Editing a minibinder against a DUF3888 protein

An arginine stands out beside the oily side chains of this binding site, offering a positive charge where much of the surface offers only hydrophobic contact. It belongs to our target, a DUF3888 domain-containing protein from Bacillales. Every structure here is computed, and every gain or loss is an estimate rather than a measurement.

The target sequence is MKRLMILCFLFSFIRNEIVNEKSINQTNVQSVQHQQIKNEMYHDVMVRFISPYVYEALNSHYQSKDSLTETLNTSPSLIRIVRIKRVGNFNNFEFMITIEATGFVGGNVPVMDAQITFRVKGPISGSGENSVFFEGFKQLKTYELPLKWKHIIKKPLE

The starting binder, 66 residues with three helices, is SLEDRIAYLARNARDNPRARAILLMILLAMVVSDSDDDDDRRRAQKAIEELIRELERLIRRARRRR

Backbone model:
Amino acid sequence: MKRLMILCFLFSFIRNEIVNEKSINQTNVQSVQHQQIKNEMYHDVMVRFISPYVYEALNSHYQSKDSLTETLNTSPSLIRIVRIKRVGNFNNFEFMITIEATGFVGGNVPVMDAQITFRVKGPISGSGENSVFFEGFKQLKTYELPLKWKHIIKKPLE
Amino acid sequence: SLEDRIAYLARNARDNPRARAILLMILLAMVVSDSDDDDDRRRAQKAIEELIRELERLIRRARRRR
Repeated sequence: MKRLMILCFLFSFIRNEIVNEKSINQTNVQSVQHQQIKNEMYHDVMVRFISPYVYEALNSHYQSKDSLTETLNTSPSLIRIVRIKRVGNFNNFEFMITIEATGFVGGNVPVMDAQITFRVKGPISGSGENSVFFEGFKQLKTYELPLKWKHIIKKPLE
Repeated sequence: SLEDRIAYLARNARDNPRARAILLMILLAMVVSDSDDDDDRRRAQKAIEELIRELERLIRRARRRR
């Protein structure tokens, strides 16, 4: 069966099985391998840079609703860019990106999954303005919490 | 190679918010431009290369000061 690697890419690619090397002797296969590494590297870099904005969006949402007694944590390993769309004309460097992320407490206790939309736009060079703007938040699911953590829910998550 | 340049830029943009924003724009533009037709892709690649050069200059200046 091919391969846990595709599934791991989506949600478990921190597991060492993603980094499992396969020796491949053909030029065409090497070309495919380089493209996969490039896509993984680009995604990893983008997620690491967007991660602080994901953290802020998650916590701003639930703080505005006074739903939790704790702040939610984020991790690049639990963030995935699921859509990138150019906005406007080709000459604009303006994009809408859609993110799926899991908020957690403690080291690894998941609380909820969210879909978050950001607009990314200029100015690119110059006076140092913000380039990432929050556009929308949608809760996707919630997780049953262990007894130790049930107390953090002040109001139903929405 | 382009992958090597991106890897270098990612390592050196980590602590600079402006550099991170520029790199994010470069990567988004590269991913989206793969679906453009030849003329638009070619123009996007030219604009992307200009952004890469600007980012490389920004990083070189920051490293000289340190």

The binder's second helix lies across the target's helical Y42, V45, M46 and F49 and reaches strand residues I84, F95 and V120. The first helix meets target M41, Y42 and V45, while the third covers F90 and F93. The arginine is target R86. Each step edits the best design so far, and all edited positions are the binder's.

Is binding better or worse with L23→M and D36→A? Much worse, most likely. Binder L23, in the second helix, rests on target V45 and F49, and D36, in the following loop, forms a salt bridge with R86. Methionine remains hydrophobic, but alanine cannot pair with a charge. The variant has no reliable modelled placement, and this step alone cannot separate the edits.

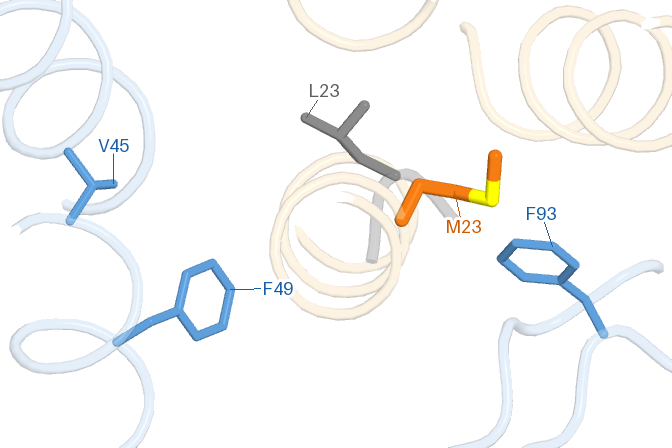
L23→M near target V45, F49 and F93, with the old side chain gray, the new one orange and target residues blue. In every panel, a dashed line is a polar contact in that particular model; the text follows the consensus of the predictions, so the two can differ.

Do I22→L and D37→P sacrifice binding strength? No, predicted strength improves. In the second helix, I22 has no lasting contact, whereas leucine just grazes target I124. Loop position 37 makes no stable contact as either residue. Proline may stiffen that loop, but the contacts explain little and neither edit can take sole credit. Both are carried forward.

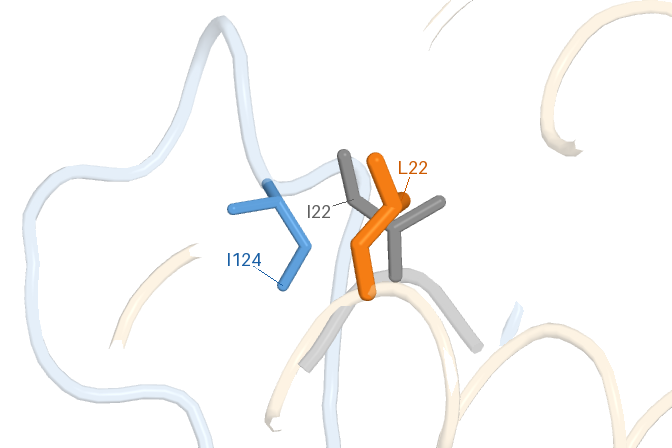
I22→L beside target I124.

If we make L28→A, do we lose affinity? No, we are predicted to gain it. This second-helix leucine touches target M46, I84, F95, I97 and V120, and alanine keeps only F95. Elsewhere, binder A29 reaches F95, V31 reaches I37, and E3 gains a hydrogen bond to N39. Perhaps the smaller side chain lets the helix settle more comfortably. The edit stays.

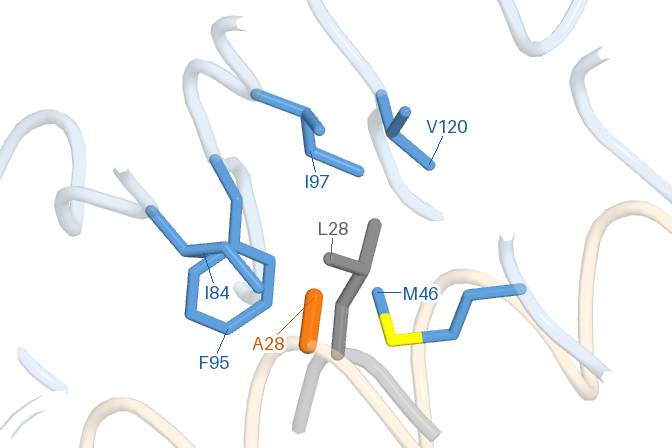
L28→A among target M46, I84, F95, I97 and V120.

Does L24→I raise, lower or preserve binding? It lowers it, in the prediction. Leucine in this second-helix position meets target M46 and I97; isoleucine instead meets F49, I50, Y53 and V120. Binder E3 and I6 also lose Y42. Branching close to the backbone may shift how the binder sits, so we keep leucine.

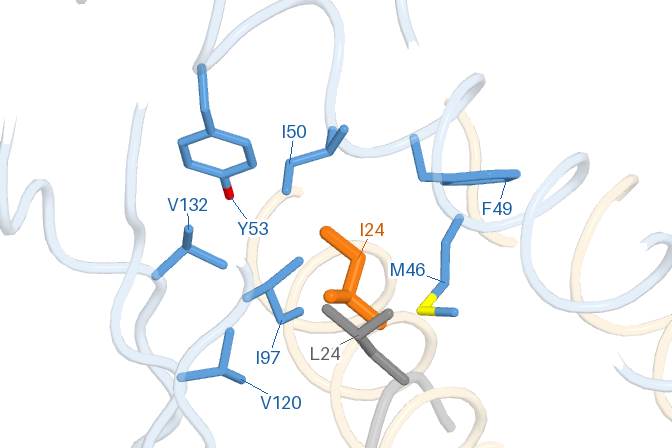
L24→I with target M46, F49, I50, Y53, I97 and V120.

A quick check on S35→L with D36→E: gain, loss or wash? A predicted loss. Position 35, at the end of the second helix, holds no contact before or after. Glutamate preserves the salt bridge to target R86 and adds contact with F90, so the contacts do not explain the decline. An exposed leucine or the longer acid could be responsible.

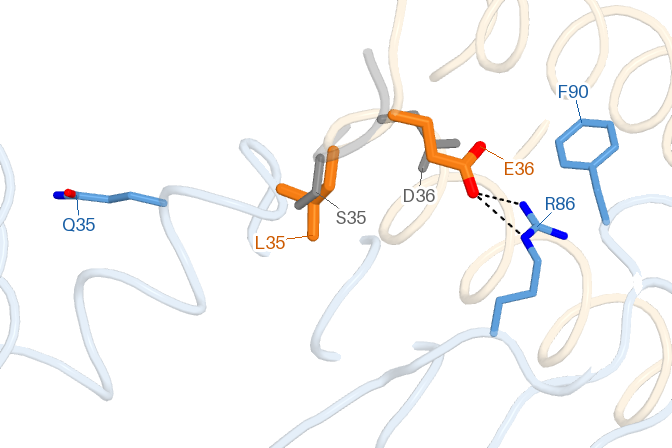
S35→L and D36→E near target R86 and F90.

Does the variant with R20→Y and L24→Y bind more or less avidly than the best design so far? Far less avidly, by prediction. Binder R20, in the second helix, lies against target F49, and L24 against M46 and I97. With both tyrosines, no convincing arrangement emerges. Their rigid rings may crowd the interface, though the effects cannot be told apart.

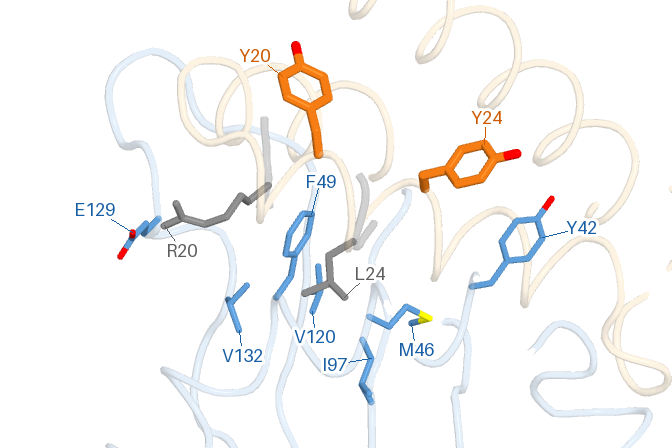
R20→Y and L24→Y laid onto the earlier design's pose, near target M46, F49 and I97.

Does binding get better or worse with D36→A alone? Much worse, most likely. The salt bridge to target R86 disappears, and alanine finds no replacement partner. Binder E3 also loses N39 and Y42, and V31 loses I37. This isolated edit suggests that the acid anchors the loop, and its removal could account for the first step's result.

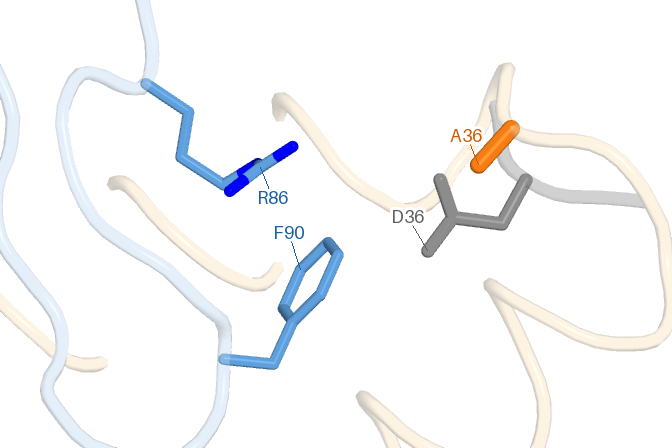
D36→A near target R86 and F90.

Do A21→P and L27→R sacrifice binding strength? Yes, a great deal of predicted strength. In the second helix, A21 brushes target V120, G128 and S131, while L27 nestles against Y42, V45 and M46. The variant cannot be placed with confidence. Proline can disrupt a helix and arginine brings charge to an oily patch, so either is a plausible cause.

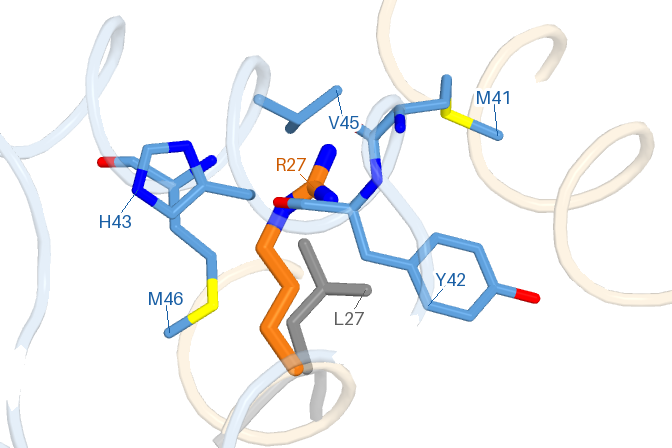
L27→R laid onto the earlier design's pose, near target Y42, V45 and M46.

If we make V32→D and S35→D, do we lose affinity? Yes, computed affinity falls. Binder V32, late in the second helix, sits against target I84, K85, R86 and F95. Aspartate keeps F95 and forms a salt bridge with R86, but gives up I84 and K85, and binder D40 loses F90. Position 35 still has no firm contact. The new charge pair may be poor compensation for valine's hydrophobic fit.

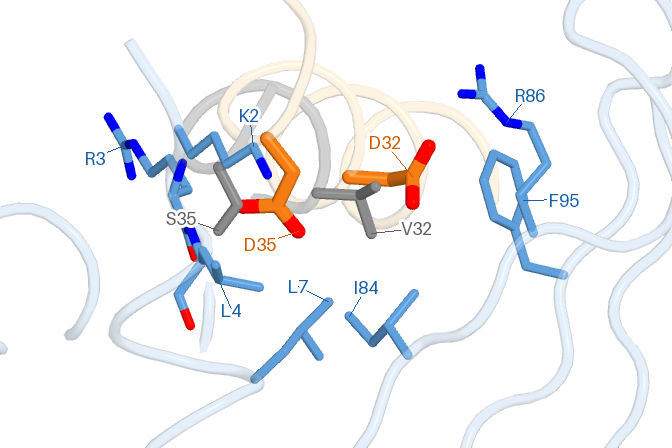
V32→D and S35→D with target I84, R86 and F95.

Do E3→I and L24→Y raise, lower or preserve binding? They are predicted to lower it sharply. Binder E3, in the first helix, hydrogen-bonds to target N39 and touches M41 and Y42; isoleucine cannot make that side-chain bond. Tyrosine again replaces the leucine facing M46 and I97, and again the complex is too uncertain to read. That casts suspicion on Y24, although it is not tested alone.

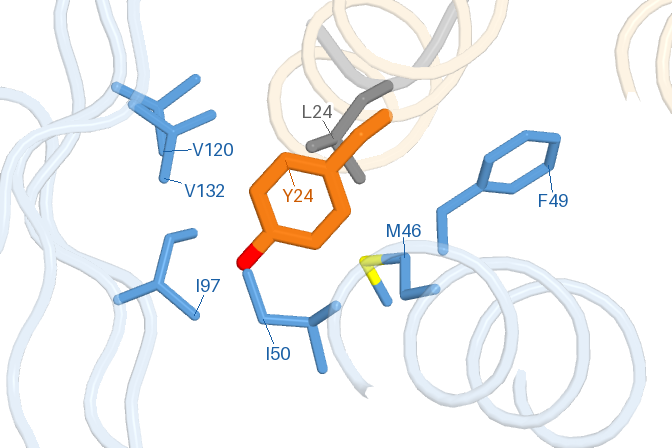
L24→Y among target M46, F49, I50, I97 and V120.

What about L23→M with S35→D: gain, loss or wash? A predicted gain. Methionine keeps leucine's contacts with target V45 and F49, while D35 stays without a regular partner. Binder R20 now rests on and hydrogen-bonds to Y53, and A21 settles against S131. Flexible methionine may permit this adjustment, but credit belongs to the pair, and both are kept. Their earlier setbacks probably owe more to the accompanying D36→A and V32→D.

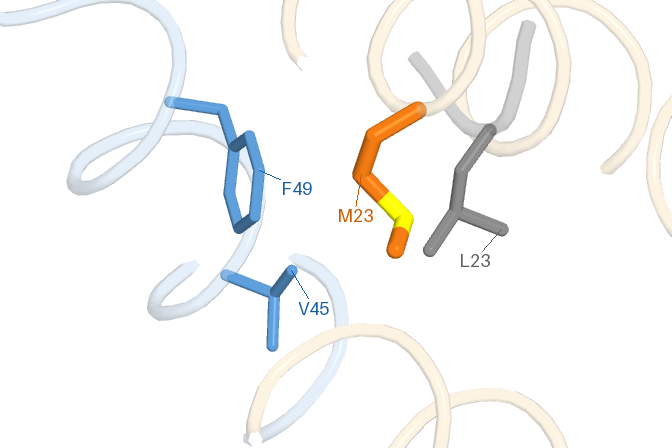
L23→M against target V45 and F49.

Does the variant with A29→I and E54→N bind more or less avidly? Less avidly, we expect. Second-helix position 29 touches target F93 and F95 either way. In the third helix, position 54 trades contact with S125 for a hydrogen bond to the I124 backbone. Binder R18 gains a salt bridge with E129, but E3 and I6 lose Y42. Isoleucine's bulk may displace the binder, though the asparagine could also contribute.

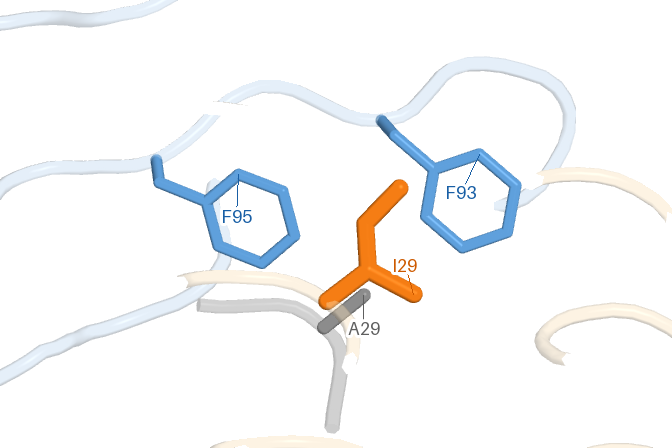
A29→I beside target F93 and F95.

Is binding better or worse with A21→S? Worse, most likely. Both residues touch target S131, but with serine, binder R20 no longer rests on Y53, E50 loses I124, and R14 approaches the similarly charged R48. The added hydroxyl may unsettle a close fit, and serine also favors helices less than alanine does.

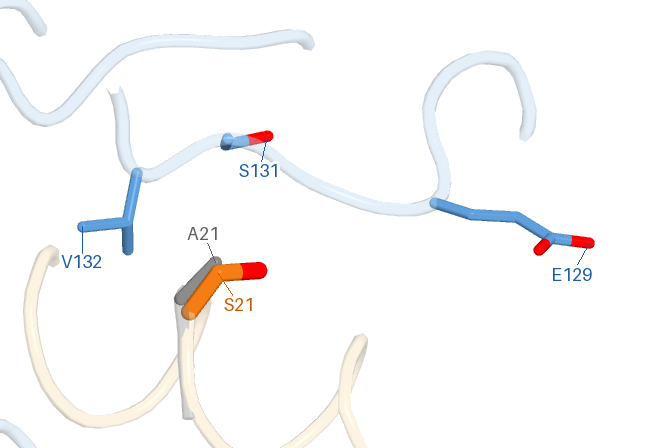
A21→S near target E129, S131 and V132.

Do R18→E and L51→W sacrifice binding strength? Yes, predicted strength drops steeply. Binder R18, in the second helix, donates a hydrogen bond to the backbone of target G126; glutamate cannot, and makes no lasting contact. In the third helix, L51 touches F93 and I124, while the bulkier tryptophan keeps only F93. Either change could loosen the hold on this side of the site.

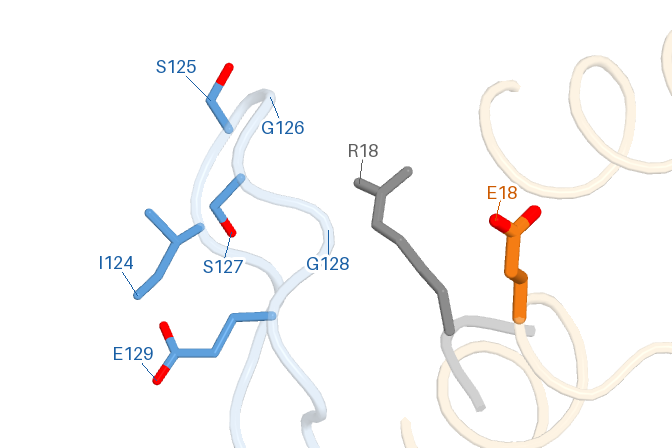
R18→E beside the target loop from I124 to E129, including G126.

If we make R18→Q, do we lose affinity? Yes, predicted affinity falls a long way. Glutamine touches target G128 but loses the G126 hydrogen bond. Binder E3 and I6 lose Y42, and R14 nears R48. Since even a neutral replacement fares poorly, arginine's reach and positive charge probably matter here.

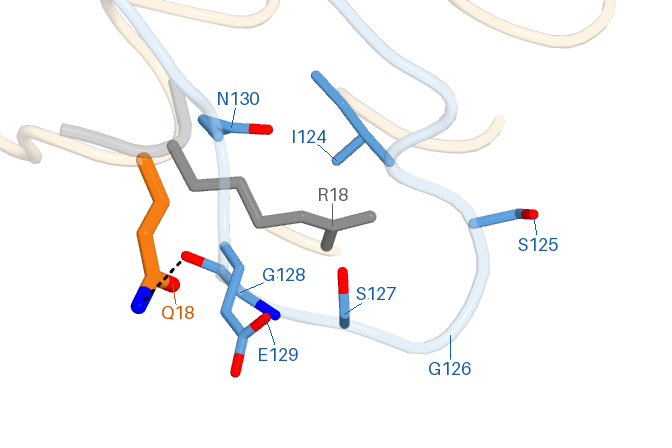
R18→Q near target G126, G128 and E129.

Do R43→F and L51→A raise, lower or preserve binding? They lower it greatly, in the prediction. Third-helix position 43 touches target F90 as either residue. Alanine at 51 keeps I124 but loses F93, and binder R20 loses its hydrogen bond to Y53. Leucine may be the size that spans both partners, although neither replacement at 51 is tested alone.

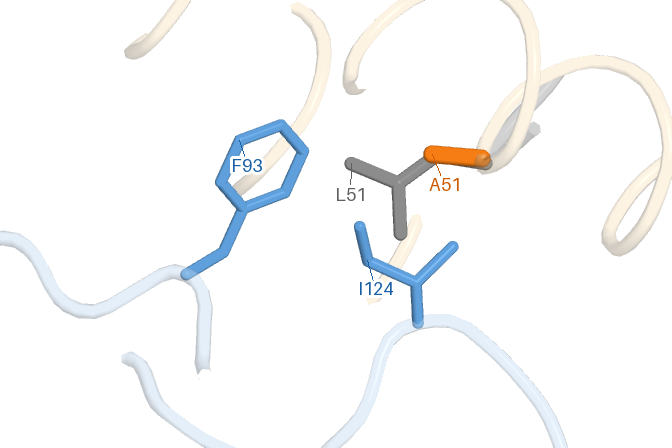
L51→A with target F93 and I124.

The best design overall carries I22→L, L23→M, L28→A, S35→D and D37→P. It has a confidently modelled interface and is predicted to bind far better than the start.

Its sequence is SLEDRIAYLARNARDNPRARALMLMILAAMVVSDDDPDDDRRRAQKAIEELIRELERLIRRARRRR

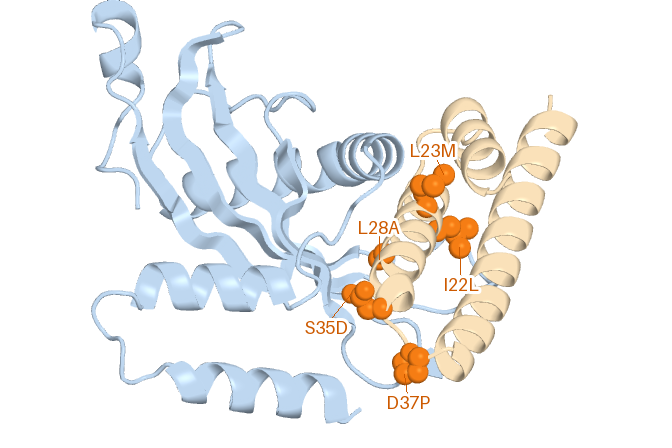
The whole final complex, with the target pale blue, the binder pale orange and side chains that differ from the start as orange spheres.

The predictions favor a hydrophobic second helix held by polar contacts at both ends. Single edits support binder D36 opposite target R86, R18 at the G126 backbone, leucine at 24 against M46 and its neighbors, and small alanines at 21 and 28, facing S131 and F95. Less directly, they favor M23 and L27 on the patch around V45, A29 and V32 against F95, and L51 spanning F93 and I124. Better designs also tend to keep binder E3 and I6 against Y42.

The same predictions argue against removing the acid at 36, replacing R18 with glutamine or glutamate, putting isoleucine at 24, and adding a hydroxyl at 21. Paired edits suggest also avoiding tyrosine at 24, proline within the second helix, and charge at 27 or 32. On this target, a side chain that fits appears to be worth more than one that simply touches more.